Target, a secreted protein or one domain of it: MSDVRHVLVLPDRDAAEEAAEALGERFGVDEEPRLVRDALAGEDDAEDAQWLVVLRDEAAVLDPRELDEFAGEWDGWREEP

Starting antibody Fv: VH: EVQLLESGGGLVQPGGSLRLSCAASGFFLRLRRMAWVRQAPGKGLEWVSRIRKRSGKTHYADSVKGRFTISRDNSKNTLYLQMNSLRAEDTAVYYCAGTQYIKLKLGGKNRFEKKIHWGQGTLVTVSS VL: DIQMTQSPSSLSASVGDRVTITCRASQSVGNELAWYQQKPGKAPKLLIYKASILSTGVPSRFSGSGSGTEFSLTISGLQPDDFATYYCQQEGPYPYTFGQGTKVEIK

Predicted starting complex, target first:
């Protein structure tokens, strides 16, 4: 059983908050997306921290391309693993 | 070319009302974060209000909460500030501003470039 | 609400000088801090966002540093075009708030 996670990168706290709220409505996720300020994978400095919306997709049913397009509505993107 | 043009300023008596407009051209208002910022003569900047681009949720400075209402009309590409129960301390130049973030690839990493556009301002004078 | 306190309120300097303006937040704002330049009769101009990222088209003599509650704007090699008023603004929690401004004058 795979545990798929999606990370959306948003430009600031307000964009991340709005995207997280809309994500639950649009995609019908079971768990509330987590709002995190953290560095991206492969980055080792707190100064590189970004606003992230993290959600789990245990059944792997969410389309990564649709999530990327969704993040783009708030000027963001989906981060590749 | 992106432009923001405020209008609707003028002289008004205390207790009066005024509606400011900010017409956007060169971009869609619904795709930007929009805010009002004011500056009293000889004073510093004061953030007044903003509206979220998608949800339309609003936030206000304490000094104007309950008296001012920010709104937008996406079909007219125009932002508004309805100002009621005006006071002398509301005298200021009112700017609208729109923020956009652009994805920037730099050294193989994705980063954000912040763009903000300001109007030229419209003067509101609240005086007897 | 988060109060932003700038220091100094004004300063006089000569072309070529190095000047530093500080901004202190009453609570941590992480790196969510912007610096603006404003000349009389004009709208503010964004210089720096996220505490240290230079806005496109802004000369490299401007730099920003800091995080949490303490931030600075440095101008290395002051030019005639830099005589203006500078504002910090926190962009963390609402309401967003500006510092009171720092006027940089020619000596």
């Amino acid at each position: 059983m795979s545990d798929v996670r999606h990370v959306l990168v948003l430009p600031d706290r307000d964009a991340a908050e709005e995207a997280a709220e809309a994500l639950g409505e649009r995609f019908g996720v079971d768990e509330e997306p987590r709002l995190v300020r953290d560095a991206l994978a492969g980055e080792d400095d707190a100064e590189d921290a970004q606003w992230l919306v993290v959600l789990r997709d245990e059944a792997a049913v969410l389309d990564p391309r649709e999530l990327d397009e969704f993040a783009g509505e708030w000027d963001g993107w989906r981060e590749e693993p | 070319e992106v432009q923001l043009l405020e209008s609707g300023g003028g002289l008004v008596q205390p207790g009066g009302s005024l509606r400011l407009s900010c017409a956007a051209s060169g971009f869609f208002l619904r795709l930007r974060r929009m805010a009002w910022v004011r500056q009293a003569p000889g004073k510093g900047l004061e953030w007044v209000s903003r509206i979220r681009k998608r949800s339309g949720k609003t936030h206000y400075a304490d000094s104007v909460k309950g008296r001012f209402t920010i709104s937008r009309d996406n079909s007219k590409n125009t932002l508004y500030l309805q100002m009621n129960s005006l006071r002398a301390e509301d005298t200021a130049v009112y700017y609208c501003a729109g923020t956009q973030y652009i994805k920037l690839k730099l050294g193989g990493k994705n980063r954000f470039e912040k763009k903000i556009h300001w109007g030229q301002g419209t003067l509101v004078t609240v005086s007897s | 609400d988060i109060q932003m306190t700038q220091s100094p309120s004004s300063l006089s300097a000569s072309v070529g000088d190095r000047v530093t303006i500080t901004c202190r937040a009453s609570q941590s704002v992480g790196n969510e801090l912007a610096w603006y330049q404003q000349k009389p009769g004009k709208a503010p101009k964004l210089l720096i966002y996220k505490a240290s990222i230079l806005s496109t088209g802004v000369p490299s003599r401007f730099s920003g540093s800091g995080s949490g509650t303490e931030f600075s704007l440095t101008i290395s090699g002051l030019q005639p075009d830099d005589f203006a008023t500078y504002y910090c603004q926190q962009e963390g929690p609402y309401p967003y708030t500006f510092g009171q401004g720092t006027k940089v004058e020619i000596k």

Numbering runs sequentially along each chain. Binder residues are marked VH or VL, and unmarked residues belong to the target. All structures and binding outcomes here come from a predictive model, not from experiment.

The site is largely acidic. VH CDR-H2 faces helical D14, E18 and E73, while CDR-H3 lies across V9, L10, P11 and the D75–W77 loop and reaches E43 and D48. VL meets R37 and W51 on the target's strands, as well as P11 and D14.

## Variant 1: VL 32

VL E32D, in CDR-L1, is predicted to bind better than the starting design. Both glutamate and aspartate hydrogen-bond to W51, so the contacts do not explain the gain, though the shorter side chain may hold its carboxylate in place more easily. This becomes the working design.

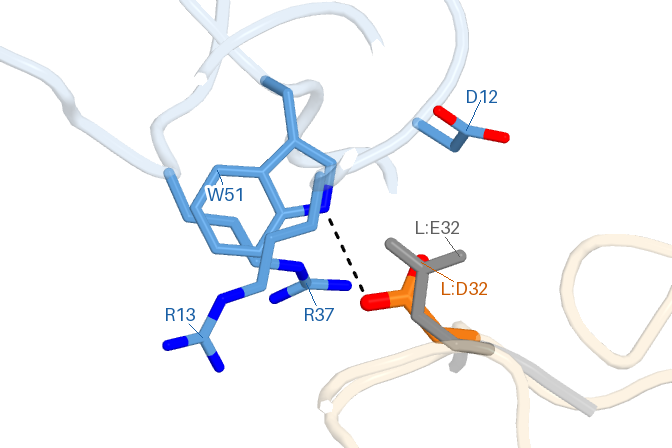
VL E32D near D12, R13, R37 and W51, with the old side chain gray, the new one orange and target residues blue. Throughout, dashed lines are the polar contacts of just the one model drawn; the discussion ignores those that don't recur across predictions.

## Variant 2: VH 55

VH S55Y, in CDR-H2, gives a large predicted loss. Serine hydrogen-bonds to E18 through both side chain and backbone. Tyrosine keeps only the backbone bond and packs against E18, A22 and W74. Distant contacts with E43 and W51 disappear, suggesting that the ring shifts the whole Fv. Serine stays.

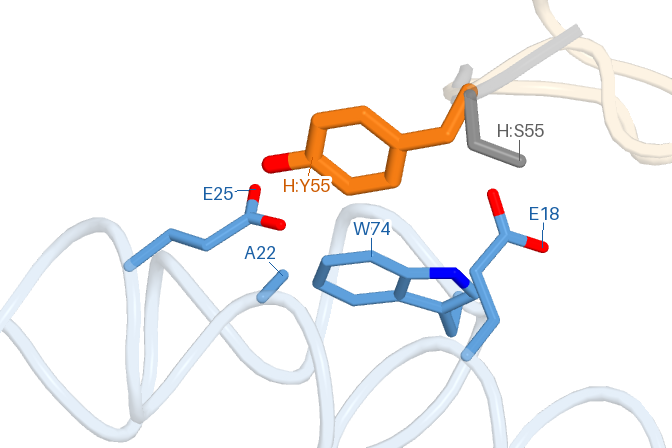
VH S55Y with E18, A22, E25 and W74.

## Variant 3: VH 52

With VH R52Y, also in CDR-H2, the modelled interaction gets weaker. Arginine forms salt bridges with D14, E17 and E21, whereas tyrosine only packs against D14, A15, E18 and W74. A neutral ring is probably a poor substitute for positive charge on this acidic helix, and arginine is retained.

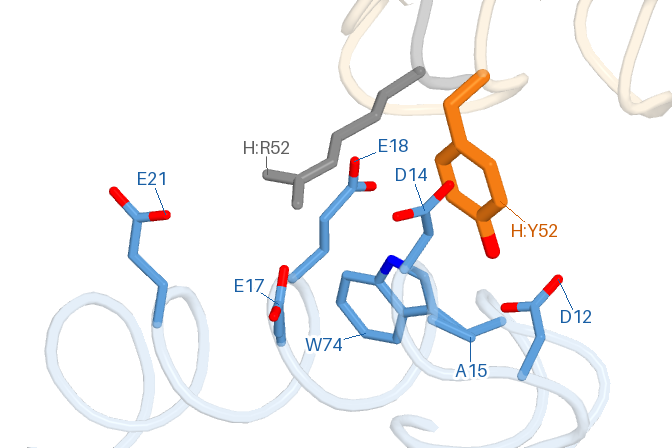
VH R52Y with D14, A15, E17, E18, E21 and W74.

## Variant 4: VH 109 and 110, VL 32

VH K109N/N110L with VL D32I has a strongly negative predicted effect. In the working design, VH K109 rests against E43, VH N110 bonds to Q50 through its backbone and lies against W77, and VL D32 bonds to W51. The variant cannot be placed reliably on the target, and no single replacement can be blamed. It is dropped.

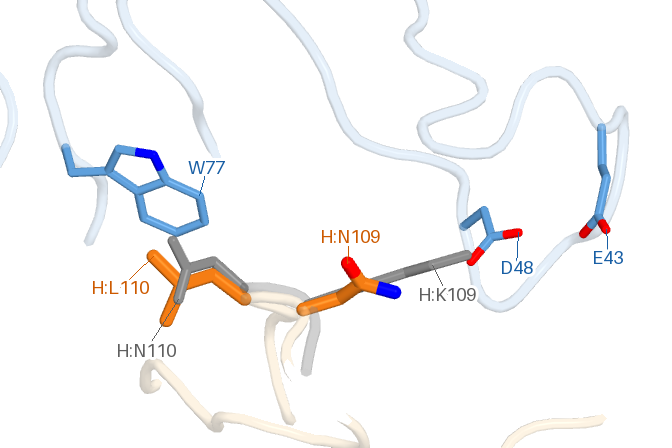
VH N110L and K109N with E43, D48 and W77.

## Variant 5: VH 56, 101 and 112

VH G56N/Y101N/F112I is predicted to bind far worse and is discarded. VH G56 only grazes E18, but in CDR-H3, VH Y101 covers P11 and D75, and VH F112 covers V9, L10, P11, G76 and W77. The variant's binding mode is uncertain. Removing the rings plausibly leaves this patch poorly covered, although the glycine replacement may also contribute.

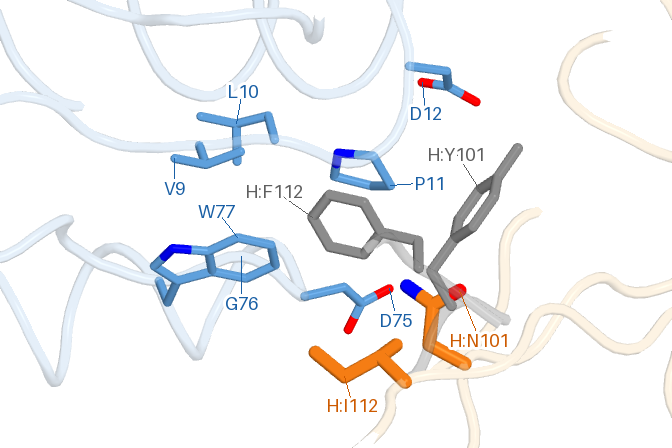
VH F112I and Y101N, laid onto the earlier design's pose, with V9, L10, P11, D12 and D75–W77.

## Variant 6: VL 32

For VL D32V, predicted binding is much weaker, and the model finds no dependable orientation. Valine, like the isoleucine of variant 4, cannot accept a hydrogen bond from the W51 indole as aspartate and glutamate can. The position appears to need a polar acceptor, and aspartate stays.

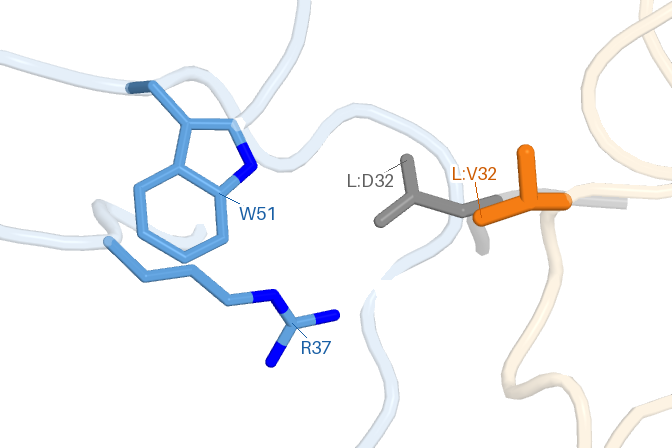
VL D32V with R37 and W51.

## Variant 7: VH 55

VH S55K brings a large predicted loss and is rejected. Lysine might seem a natural partner for E18, but it removes the hydroxyl that bonds there, and no convincing complex emerges. Taken with the tyrosine result, this suggests that small size matters more here than complementary charge.

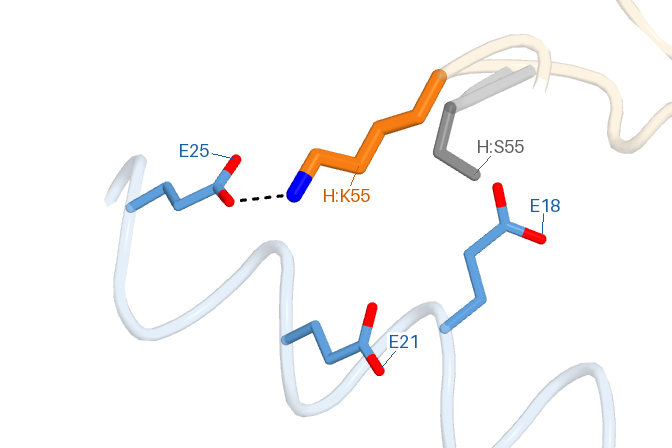
VH S55K with E18, E21 and E25.

## Variant 8: VL 92

The predicted effect of VL G92Y, in CDR-L3, is negative. Glycine hardly reaches R13, while tyrosine packs against R13 and E17 and hydrogen-bonds to E17. However, VH R52 trades its E17 salt bridge for one with E18, and VL D32 loses W51. The new contacts may come at the expense of existing ones, and the working design is unchanged.

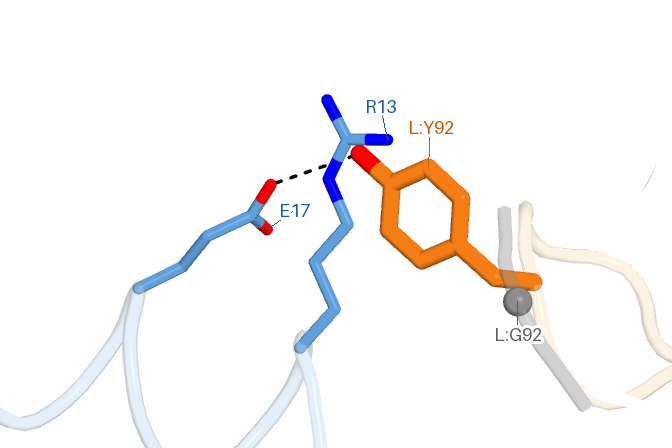
VL G92Y with R13 and E17.

## Variant 9: VH 50 and 111, VL 31

VH R50N/R111H with VL N31Y makes the modelled interaction much weaker. The salt bridges from VH 50 to D14 and from VH 111 to E43 vanish, as does the hydrogen bond from VL 31 to R37. The new side chains make glancing contact at most. Each loss could matter, and none of these replacements is kept.

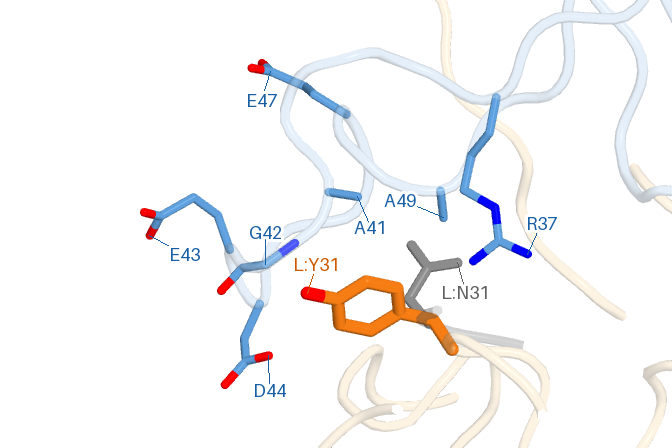
VL N31Y with R37, A41–D44, E47 and A49.

## Variant 10: VL 30, 92 and 93

VL G30Y/G92F/P93D gives a predicted gain. The original residues only brush R37 or R13. Now VL Y30 lies against R37, VL F92 packs against W51 and bonds to R13 through its backbone, and VL D93 forms a salt bridge with R13. VH R50 also picks up D12.

Rings and an acid suit the target's arginines and tryptophan. Unlike the earlier tyrosine, VL F92 has no hydroxyl to offer E17, but its own contribution cannot be separated from the others. All three enter the working design.

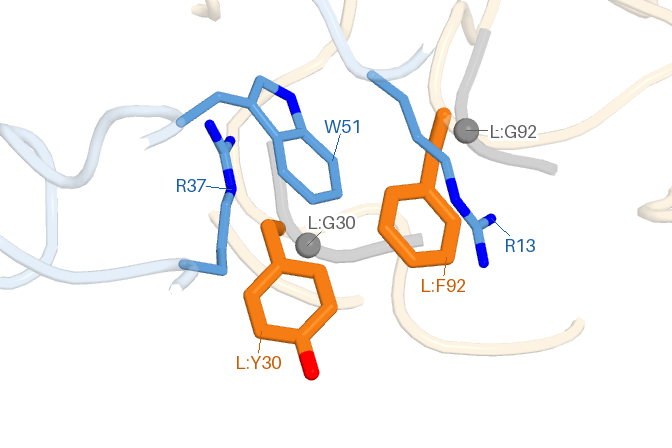
VL G92F and G30Y with R13, R37 and W51.

## Variant 11: VH 52 and 55, VL 92

VH R52E/S55K with VL F92R is predicted to bind much worse and is set aside. Its placement is uncertain, but the chemistry suggests repulsion: glutamate replaces an arginine paired with D14, E17 and E18, and arginine replaces a ring beside R13 and W51. VH S55K has also already caused a large predicted loss alone.

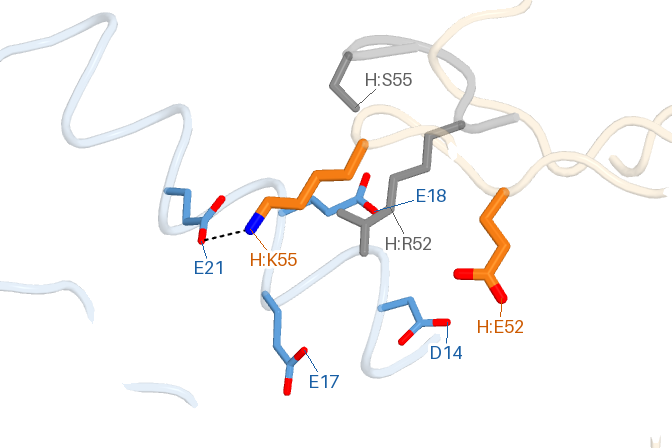
VH R52E and S55K with D14, E17, E18 and E21.

## Variant 12: VH 101, 103 and 111

Predicted binding is weaker with VH Y101W/K103R/R111H, all in CDR-H3. VH W101 still covers P11 and D75 but loses the backbone bond to D75. VH R103 stays against W77 and adds a salt bridge with D68. That apparently fails to offset the losses, which include the salt bridges to E43 and D48 that the shorter, mostly neutral VH H111 does not maintain. The working design stands.

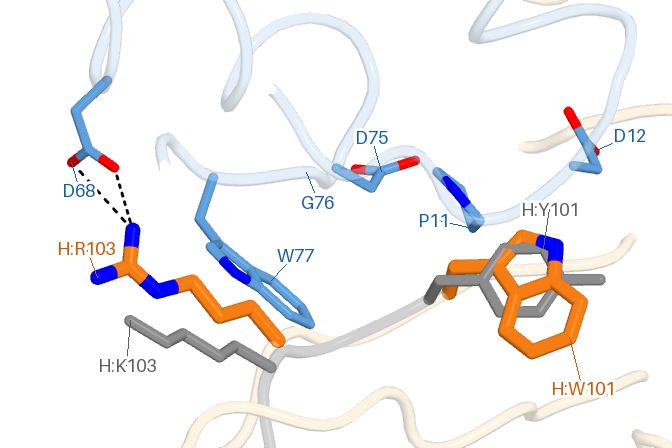
VH Y101W and K103R with P11, D12, D68 and D75–W77.

## Variant 13: VH 104

VH L104I, in CDR-H3, has a positive predicted effect and joins the working design. Neither side chain touches the target consistently, and VL N31 even loses a hydrogen bond to the E47 backbone. The contacts offer no explanation, though β-branched isoleucine might steady the loop.

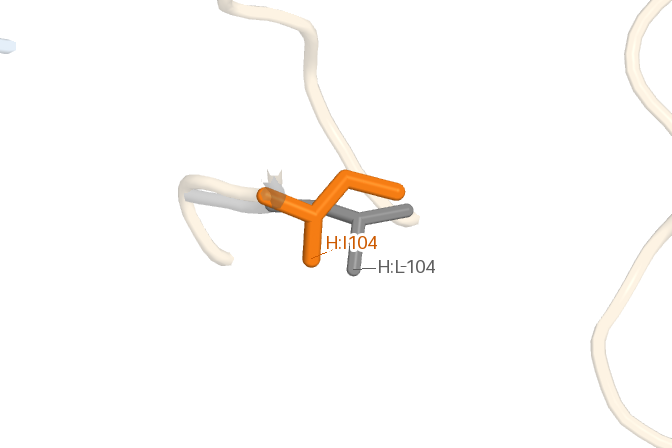
VH L104I, with no target residue close enough to be drawn.

## Variant 14: VH 109, VL 30 and 94

VH K109S with VL Y30L/Y94K produces a predicted loss. VH S109 adds a hydrogen bond to E43, and VL D32 gains a salt bridge with R37. VL K94 forms a salt bridge with D14, where tyrosine both packed and hydrogen-bonded. VL L30 meets W51 instead of R37, and VH R50 loses D12. The lost aromatic packing may outweigh the new polar contacts. The variant is not adopted.

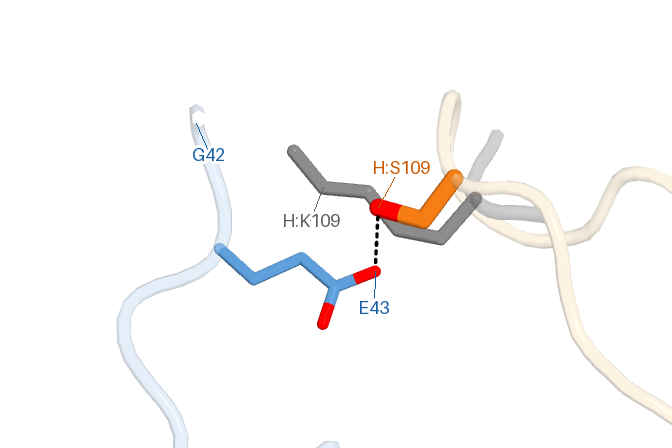
VH K109S with G42 and E43.

## Variant 15: VH 103 and 111, VL 93

With VH K103A/R111D and VL D93P, the modelled interaction gets far weaker. VH A103 still touches W77, but VH D111 gives up the salt bridges to E43 and D48, which probably repel it. VL P93 loses the salt bridge to R13, and VH Y101 slips off D75. The lost charge pairs are a likely cause, and the variant is discarded.

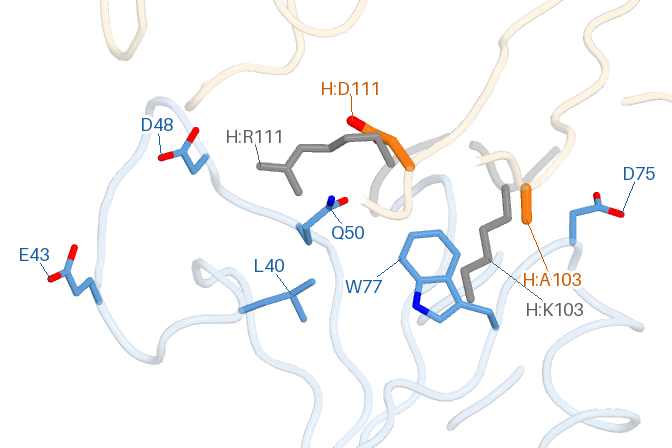
VH R111D and K103A with L40, E43, D48, Q50, D75 and W77.

## What the predictions favor

The best design is variant 13, which carries VH L104I and VL G30Y/E32D/G92F/P93D. It is predicted to bind far better than the starting design, with a confidently modelled interface.

Final Fv: VH: EVQLLESGGGLVQPGGSLRLSCAASGFFLRLRRMAWVRQAPGKGLEWVSRIRKRSGKTHYADSVKGRFTISRDNSKNTLYLQMNSLRAEDTAVYYCAGTQYIKIKLGGKNRFEKKIHWGQGTLVTVSS VL: DIQMTQSPSSLSASVGDRVTITCRASQSVYNDLAWYQQKPGKAPKLLIYKASILSTGVPSRFSGSGSGTEFSLTISGLQPDDFATYYCQQEFDYPYTFGQGTKVEIK

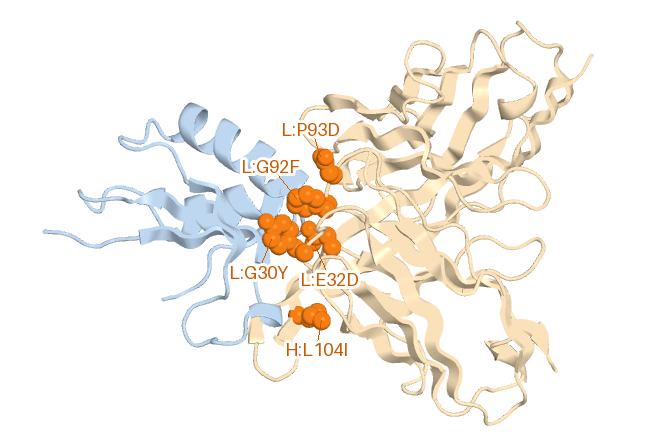
The final complex, with the target pale blue, the binder pale orange and side chains that differ from the start as orange spheres.

The predictions favor a basic VH surface: VH R50 and R52 at D12, D14 and E18, VH R33, K53 and R54 along E73–D75, and VH R111 at E43 and D48. VH Y101 and F112 supply rings over P11 and its neighbors. VH 55 prefers a small hydroxyl beside E18, and VH 104 prefers isoleucine to leucine.

In VL, they favor aspartate at 32 facing W51, aspartate at 93 facing R13, and aromatic side chains at 30, 92 and 94. Single replacements give the clearest evidence, and they argue against bulk at VH 55, tyrosine at VH 52 or VL 92, and valine at VL 32. Combined replacements further suggest avoiding the loss of the arginines at VH 50 and 111 or the rings at VH 101 and 112.